Redesigning an antibody Fv against a Pseudomonas ArsR family regulator

The target is an ArsR family transcriptional regulator from Pseudomonas, or possibly one domain of it. The site combines a loop, neighbouring helices and a pair of strands with the turn between them.

Target sequence: MPLDLDEIIKALSHPVRRDILHWLKDPAVEFPDQYHSTEHGVCAGQIDQRCGLSQSTVSAHLATLQRAGLVSSQKIGQWHFFQRNEATIQAFLTQMSEEL

Starting Fv: VH: QVQLVQSGGEVKKPGASVKVSCKASGYDDDEYVISWVRQAPGQGLEWMGWIGLDDGQANYEQKFQGRVTMTTDTSTGTAYMELRSLTSDDTAVYYCAREGHFDPGGGGGGYLDVWGQGTTVTVSS VL: DIQLTQSPDSLAVSLGERATINCKSSQSHYRGGFGNGMRAWYQQKPGQPPKLLIYWADKLASGVPDRFSGSGSGTDFTLTISSLQAEDVAVYYCQQEYDFVFTFGGGTKVDIK

This is the structural model for those sequences.
Amino acid sequence: MPLDLDEIIKALSHPVRRDILHWLKDPAVEFPDQYHSTEHGVCAGQIDQRCGLSQSTVSAHLATLQRAGLVSSQKIGQWHFFQRNEATIQAFLTQMSEEL
Amino acid sequence: QVQLVQSGGEVKKPGASVKVSCKASGYDDDEYVISWVRQAPGQGLEWMGWIGLDDGQANYEQKFQGRVTMTTDTSTGTAYMELRSLTSDDTAVYYCAREGHFDPGGGGGGYLDVWGQGTTVTVSS
Amino acid sequence: DIQLTQSPDSLAVSLGERATINCKSSQSHYRGGFGNGMRAWYQQKPGQPPKLLIYWADKLASGVPDRFSGSGSGTDFTLTISSLQAEDVAVYYCQQEYDFVFTFGGGTKVDIK
């Protein structure tokens, strides 16, 4: 599946979105207060709390990351869990390494 | 005011199936989760599983895996629970119940805040 | 698989006296963020569906009198009725959620002595 490089670069241009991606690298360490296991990802409310921003602002950031394919989400019951999309991230890094 | 209204009681023979409906009314949030809980005469509460009204995602208790199917009609806000291969041990009142939704800091769920009136299913030969 | 053990099975308490019901989980489910975990208490009167009393271990449900309270940590949690009223005669159930699965206790019947 071809990468949308422009969408990814736009998503990475905001420091909050880079922080979110960084924190999701080690969710058990970065979100120790989450009730459910972090193996499903990190729930949106934990990300809101860590950012210190409004729920609507963080939701917009997560939507931007998701449109770029950098995160994925899964819904289990009422809970929305977010994870890094490692395949997309790795493909992006490889392509940048080759082109720059 | 959210209400859960269930279909009427049923009498079934062993080996048959039963399908109970649960309609949510007075509330237009279609993202919530409905649990099914049964209670045999003189016994305690037994959780059977839940289903999401918006996406039809179901999670079944292991004991019922393979015998239960939960479905939804998102256009009407109705959840269904079908239990197959009935025996006399399945005689019970079947409740639907809404999982509570509360999201400060991403918390929510884990409890059943609104209950239907119950549907009595009697399995007798 | 999680088991919830309620004690006692039945309890007789004089009007105005304190009633205490215990619930013990076979495993601790505490992970930070939600205090004492996803625990609830329900009241059920004959011929009626259960009614939520307490959620998230110690939060009082809307419309429930403040004589009801929940507490506990780890594997042990309790429901307390500080001053039993006649309308509190019922069966009480504890419940826990873990990994998206719900478990109920066996129930405790409360009567007036």
């Amino acid at each position: 599946m071809p990468l949308d490089l422009d969408e990814i670069i736009k998503a990475l241009s905001h420091p909050v979105r880079r922080d979110i991606l960084h924190w999701l690298k080690d969710p058990a360490v970065e979100f120790p207060d989450q009730y459910h296991s972090t193996e499903h990802g990190v729930c949106a409310g934990q990300i809101d709390q860590r950012c210190g921003l409004s729920q609507s602002t963080v939701s917009a950031h997560l939507a931007t990351l998701q449109r770029a394919g950098l995160v994925s989400s899964q819904k289990i019951g009422q809970w929305h869990f977010f994870q890094r999309n490692e395949a997309t991230i790795q493909a992006f890094l490889t392509q940048m390494s080759e082109e720059l | 005011q959210v209400q859960l209204v269930q279909s009427g009681g049923e009498v079934k023979k062993p080996g048959a199936s039963v399908k109970v409906s649960c309609k949510a009314s007075g509330y237009d949030d279609d993202e919530y989760v409905i649990s099914w809980v049964r209670q045999a005469p003189g016994q305690g509460l037994e959780w059977m599983g839940w289903i999401g009204l918006d996406d039809g995602q179901a999670n079944y208790e292991q004991k019922f895996q393979g015998r239960v199917t939960m479905t939804t009609d998102t256009s009407t806000g109705t959840a269904y629970m079908e239990l197959r291969s009935l025996t006399s041990d399945d005689t019970a009142v079947y409740y639907c119940a809404r999982e509570g939704h509360f999201d400060p800091g991403g918390g929510g769920g884990g409890y059943l805040d609104v209950w239907g009136q119950g549907t009595t299913v009697t399995v007798s030969s | 698989d999680i088991q919830l053990t309620q004690s006692p099975d039945s309890l007789a308490v004089s009007l105005g006296e304190r009633a205490t019901i215990n619930c013990k989980s076979s495993q601790s489910h505490y992970r930070g963020g939600f205090g004492n975990g996803m625990r609830a208490w329900y009241q059920q009167k004959p011929g009626q569906p259960p009614k939520l009393l307490i959620y998230w271990a110690d939060k009082l449900a809307s419309g429930v009198p403040d004589r009801f309270s929940g507490s506990g940590s780890g594997t042990d949690f309790t429901l307390t009725i500080s001053s039993l009223q006649a309308e509190d005669v019922a069966v009480y159930y504890c419940q826990q959620e873990y990994d998206f699965v719900f478990t109920f206790g066996g129930g405790t019947k409360v009567d007036i002595k």

Numbering is sequential along each chain. Binder residues carry VH or VL, and all others belong to the target. Initially, VH addresses the target's strands and turn around Lys75 to Gln78, while VL mainly faces the loop around Tyr35 and His36. Every structure here is a computer model, and every binding effect is estimated from those models rather than measured.

1. VL M38S is predicted to be beneficial. The methionine in CDR-L1 lies against target Tyr35 and Trp79, whereas serine only grazes Tyr35. VH Glu99 gains a hydrogen bond to Gln78, while VH His101 stops packing there. A smaller side chain may let the interface settle differently. This becomes the best design so far.

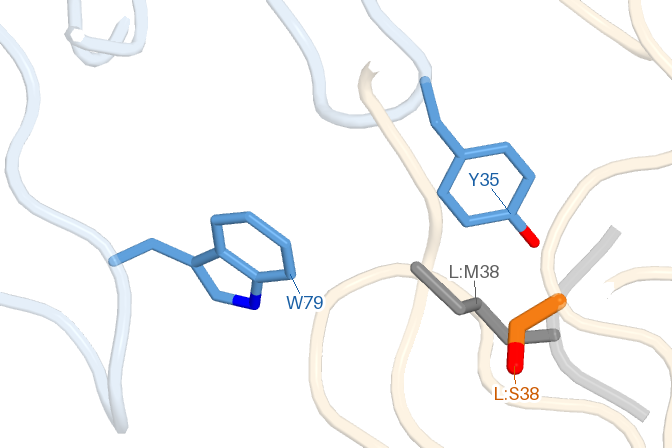
VL M38S beside target Tyr35 and Trp79, with the old side chain gray, the new one orange and target residues blue. In every panel, a dashed line is a polar contact in that particular model; the discussion ignores those that don't recur across predictions.

2. With VL D99E, predicted affinity increases. The CDR-L3 aspartate scarcely reaches target His40. Glutamate hydrogen-bonds to His40 and the Ser37 backbone and rests against Ser37, so its extra methylene probably supplies the missing reach at the same charge. A backbone hydrogen bond also forms between VH Gly106 and target Tyr35. The replacement is carried forward.

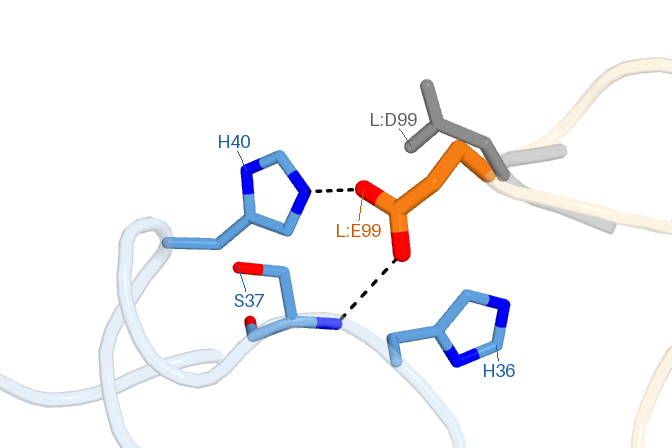
VL D99E with target His36, Ser37 and His40.

3. VH D54S together with VL S38R underperforms in silico. Serine gives up the salt bridge to target Lys75, although VH Glu31 forms one instead. Arginine lies against Tyr35, as the serine it replaces does in this comparison, and the VH Gly106 bond to Tyr35 disappears. Either replacement could be responsible, and neither is kept.

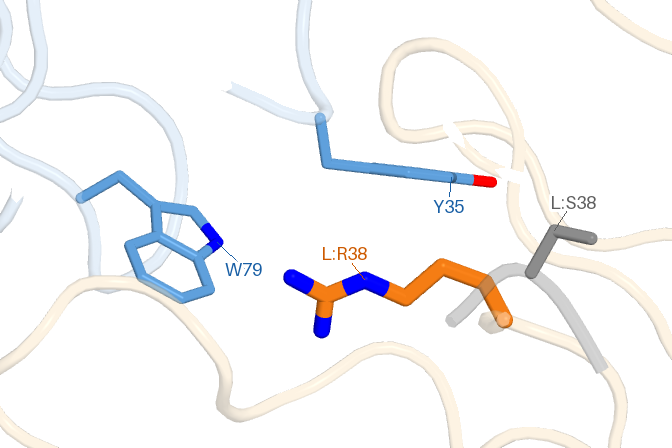
VL S38R with target Tyr35 and Trp79.

4. VL F34K is predicted to be neutral. Phenylalanine only brushes target Tyr35, and lysine only brushes Asp33. Neither engages firmly, which may explain why trading a ring for a charge matters so little. The best design so far stands.

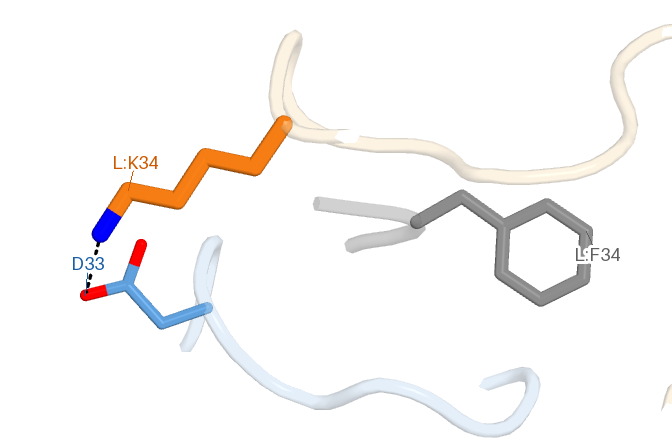
VL F34K near target Asp33, with the old binder overlaid on the new pose.

5. VH G105F leaves predicted affinity essentially unchanged. This CDR-H3 glycine hydrogen-bonds through its backbone to target Gln46. Phenylalanine retains a backbone bond to that residue and adds packing against Gly45. The ring is accommodated here without evident benefit and is not adopted.

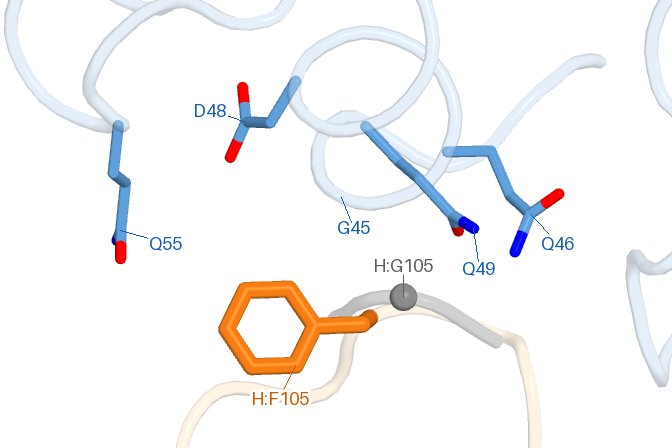
VH G105F near target Gly45, Gln46 and Asp48.

6. Combining VH V33F and VH G105D sharply decreases predicted affinity. Like valine, VH Phe33 covers target Gly77 and Gln78. VH Asp105 makes new contacts with Gln34, Tyr35, His36, Cys43 and Gly45, and other contacts appear nearby. However, VH Trp50 leaves Ile76, VL Glu99 stops packing on Ser37, and the VH Gly106 bond to Tyr35 breaks. New contacts may not compensate for disturbing established ones, though the two replacements cannot be judged separately. Both are dropped.

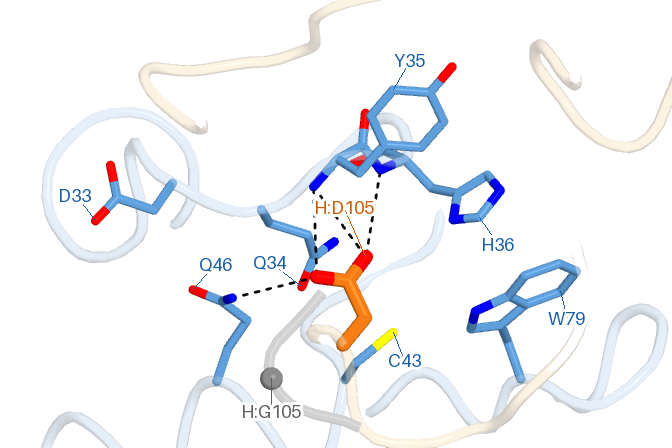
VH G105D among target Gln34, Tyr35, His36, Cys43 and Gln46.

7. VH G106R is predicted to be deleterious. Arginine reaches the target's helices, forming a salt bridge with Asp48, hydrogen bonds to Ser59 and the Gln55 backbone, and packing against Ala44 and Gln55. It also abandons glycine's backbone bond to Tyr35. That bond, or a loop shape that glycine permits, seems worth more than these additions, so glycine stays.

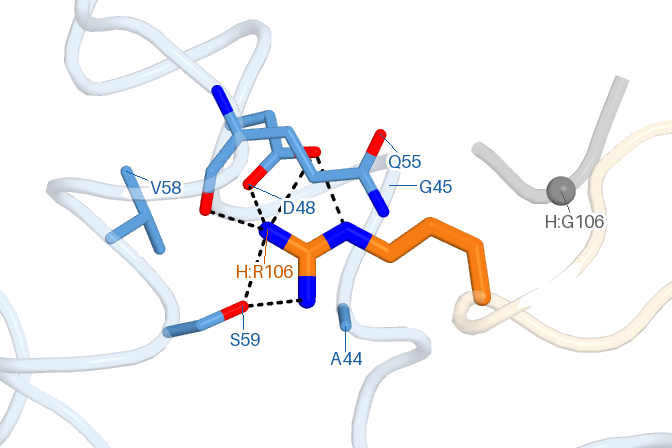
VH G106R near target Ala44, Asp48, Gln55 and Ser59, with the old binder overlaid on the new pose.

8. VH E99Q performs about as well in silico as the best design so far. Glutamate rests against target Trp79, while glutamine makes only glancing contact with Gln78 and Trp79, and VL Glu99 loses its packing on Ser37. The negative charge at this VH position appears dispensable, but removing it offers nothing, so glutamate remains.

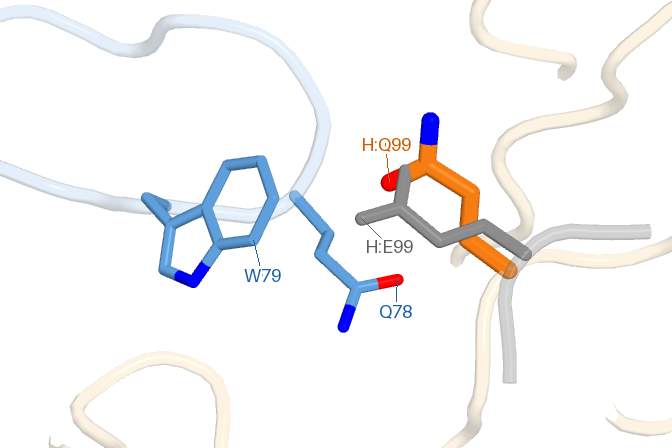
VH E99Q beside target Gln78 and Trp79.

9. For VL G33K, the predicted effect is neutral. Glycine skims target Pro32 and Asp33, and lysine forms a salt bridge with Asp33. An ion pair at an interface edge may barely repay the cost of shedding water and ordering a flexible side chain. The replacement is not retained.

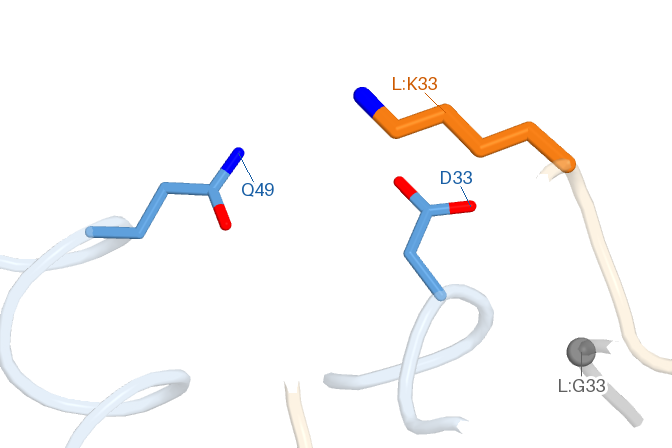
VL G33K near target Asp33 and Gln49, with the old binder overlaid on the new pose.

10. VH P104R with VL F34K outperforms the best design so far in silico. Proline hardly contacts target Gly45 and Gln55. Arginine lays its long side chain against Ala44 and Gln55, pairs with Asp48 and hydrogen-bonds to Ser59. VL Lys34 has no stable contact and is neutral alone in design 4, so arginine probably supplies the gain. It reaches the same patch as in design 7, but the VH Gly106 bond to Tyr35 survives. Both replacements are carried forward.

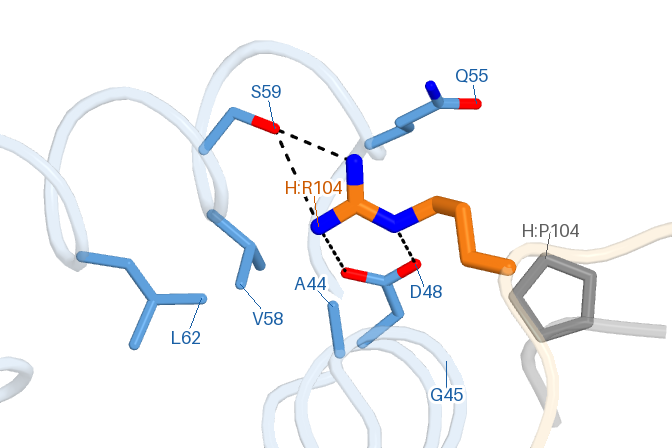
VH P104R with target Ala44, Asp48, Gln55 and Ser59.

11. Predicted affinity decreases with VH V33D. Aspartate keeps valine's contact with target Gly77 and Gln78 and adds a hydrogen bond to the Gln78 backbone. VH Phe102 also meets Trp79, and VL Lys34 meets Asp33. These additions do not explain the decline; perhaps burying a carboxylate against the turn costs more than the bond returns. Valine stays.

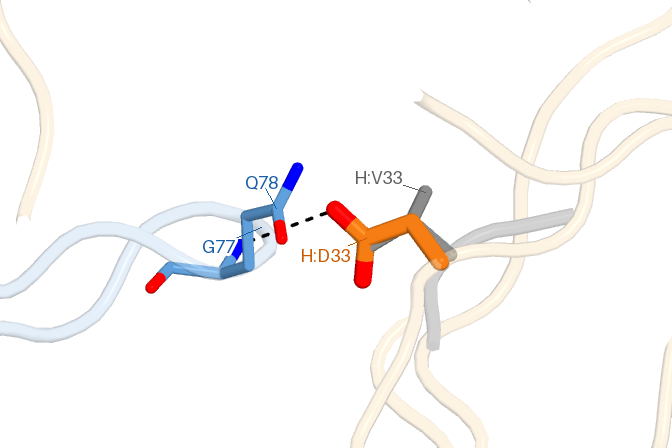
VH V33D against target Gly77 and Gln78.

12. VL G32P makes no appreciable difference in silico. Glycine has only marginal contact with target Asp33, and proline has no lasting contact at all. This part of CDR-L1 seems to tolerate a stiffer backbone without profiting from it, and the replacement is set aside.

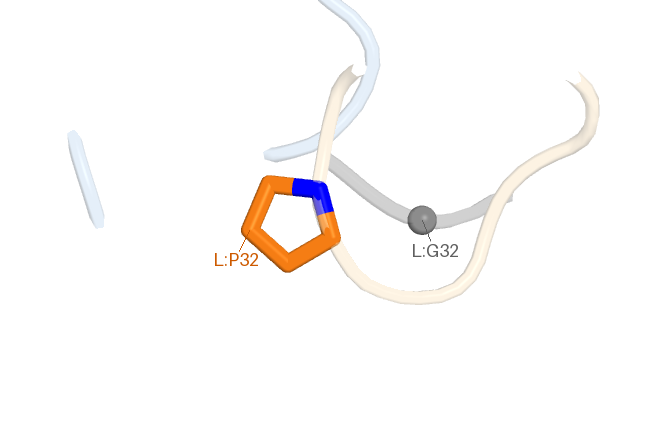
VL G32P, with no target residue close enough to be drawn.

13. The pair VH G107Y and VH G108V is predicted to be deleterious. The glycines sit lightly against the target, the first near Tyr35 and Gln46, the second near Tyr35, His36 and Trp79. Tyrosine hydrogen-bonds to Gln49, valine finds no consistent partner, and VH Glu99 loses its bond to Gln78. Added bulk may distort CDR-H3, although this design cannot show which replacement matters. Neither is kept.

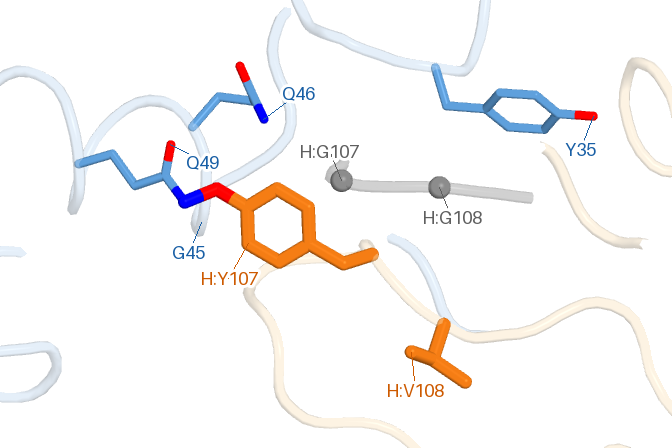
VH G107Y and VH G108V near target Tyr35, Gly45, Gln46 and Gln49.

14. VH R104E plus VL F100L underperforms by a wide margin in silico. Glutamate loses all of arginine's contacts, plausibly because target Asp48 now meets a like charge. Leucine retains His36 and Ile76 but misses His40, Trp79 and Phe81, which the larger phenylalanine reaches. VH Trp50 and VL Glu97 also lose packing, and the VH Gly106 bond goes. Both replacements look costly, but their shares are unknown, and both are discarded.

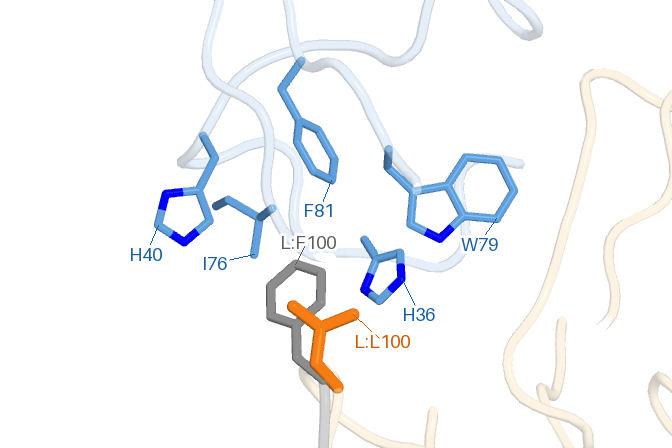
VL F100L among target His36, His40, Ile76, Trp79 and Phe81.

15. VH G107Y on its own decreases predicted affinity. Where glycine makes only light contact, tyrosine lies against target Tyr35 and hydrogen-bonds to Gln46 and the Asp33 backbone. Neighbouring contacts are gained too, but the VH Gly106 bond to Tyr35 is lost. Here and in design 13, tyrosine accompanies the loss of a different CDR-H3 hydrogen bond, suggesting that the loop needs glycine's small size or flexibility. Glycine is retained.

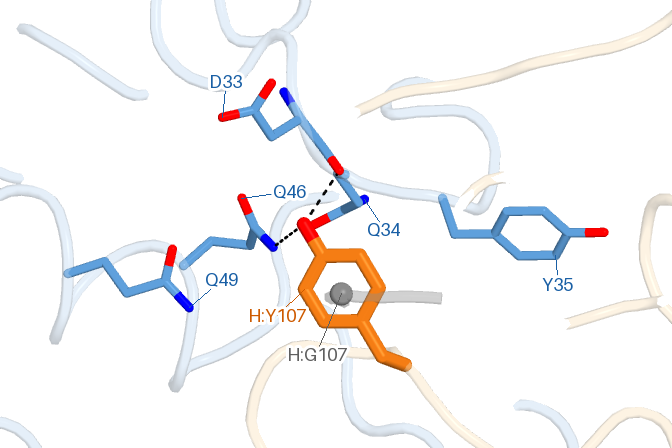
VH G107Y near target Asp33, Tyr35 and Gln46.

16. VH G105F, now in the presence of VH Arg104, is predicted to be strongly deleterious. Glycine lightly borders target Cys43, Gly45, Gln46 and Trp79, while phenylalanine presses against Gly45. VL Arg31 gains contact with His36, but VH Arg104 leaves Ala44, and the hydrogen bonds from VH Glu99 and VH Gly106 vanish. The same replacement is neutral in design 5, so a loop anchored by arginine may have less freedom to accommodate the ring. It is not kept.

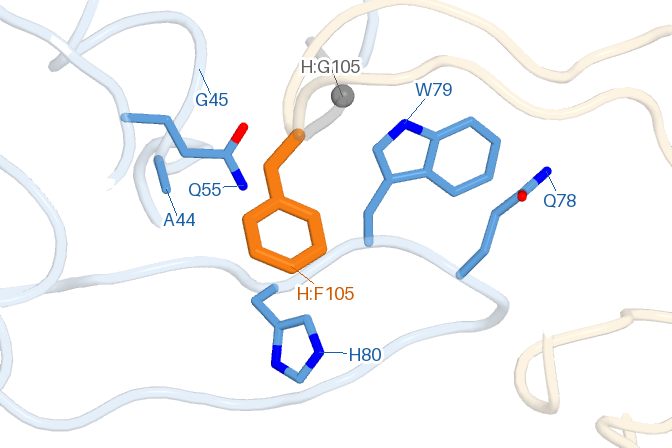
VH G105F near target Ala44, Gly45, Gln55 and Trp79.

17. Predicted affinity holds roughly level with VH D55L. Leucine gives up aspartate's salt bridge to target Lys75 and makes no persistent contact, while VH Arg104 gains packing on Gly45. VH Asp54 still pairs with Lys75, which may make another acid redundant. The best design so far is unchanged.

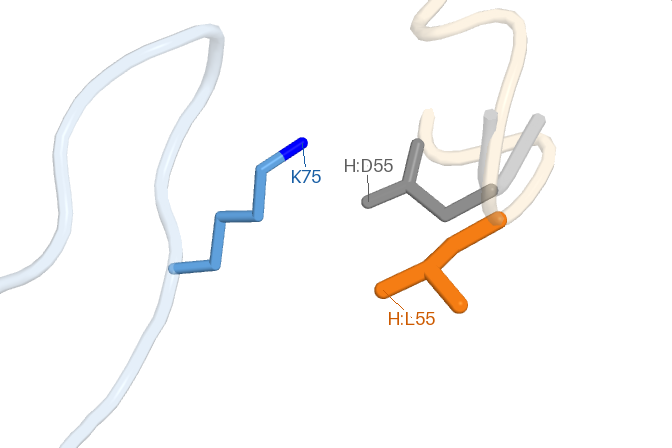
VH D55L near target Lys75.

18. VL K34E is neutral in silico. Lysine has no regular partner, and glutamate sits near the like-charged target Asp33 without evident penalty. Aromatic, positive and negative side chains all perform similarly here, as expected of a position that probably faces solvent. Lysine remains.

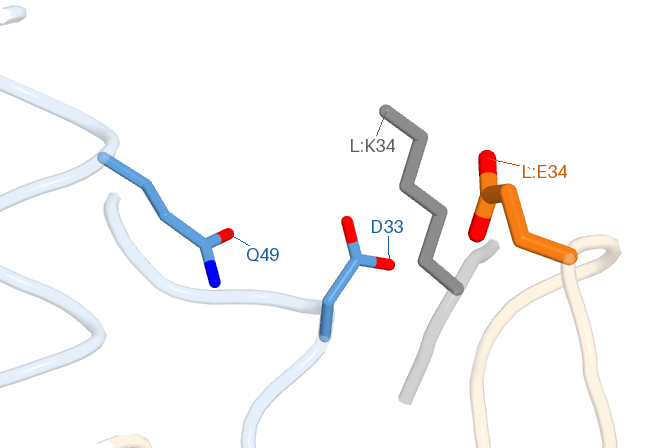
VL K34E near target Asp33 and Gln49.

Design 10 is the best overall. It carries VL M38S, VL D99E, VL F34K and VH P104R, has a confidently modelled interface, and far outperforms the starting Fv in silico.

Final Fv: VH: QVQLVQSGGEVKKPGASVKVSCKASGYDDDEYVISWVRQAPGQGLEWMGWIGLDDGQANYEQKFQGRVTMTTDTSTGTAYMELRSLTSDDTAVYYCAREGHFDRGGGGGGYLDVWGQGTTVTVSS VL: DIQLTQSPDSLAVSLGERATINCKSSQSHYRGGKGNGSRAWYQQKPGQPPKLLIYWADKLASGVPDRFSGSGSGTDFTLTISSLQAEDVAVYYCQQEYEFVFTFGGGTKVDIK

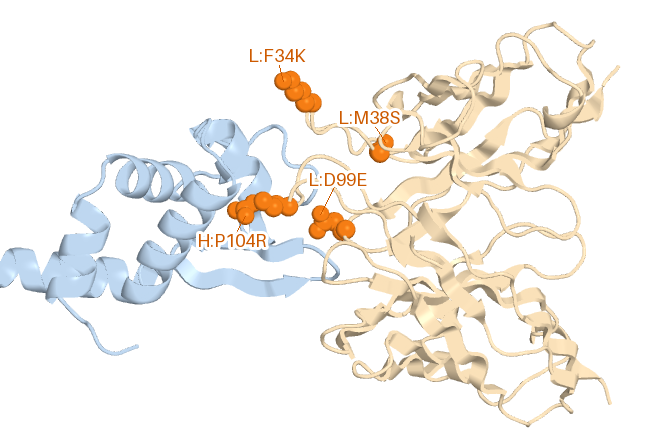
The whole final complex, with the target pale blue, the binder pale orange and side chains that differ from the start shown as orange spheres.

Against this target, the predictions favor a long, positive side chain at VH 104 to reach Asp48 and Ser59, glutamate at VL 99 to reach Ser37 and His40, and a small residue such as serine at VL 38 beside Tyr35. They favor glycines at VH 105 to 107, with the VH Gly106 backbone bonded to Tyr35, and valine over aspartate at VH 33 against Gly77 and Gln78.

The modelled interface also rests on VL Phe100 amid the target's histidines and hydrophobic strand residues, VL Glu97 at Tyr35 and His36, VH Trp50 and VH Gln57 along the strand and turn, and an acid near Lys75. These seem worth preserving, though their individual contributions are not isolated. VL 32 to 34 and VH 55 tolerate the replacements tried with little predicted effect. The predictions chiefly disfavor bulk in the CDR-H3 glycine run, probably also negative charge facing Asp48, and new contacts that displace the loop's existing hydrogen bonds.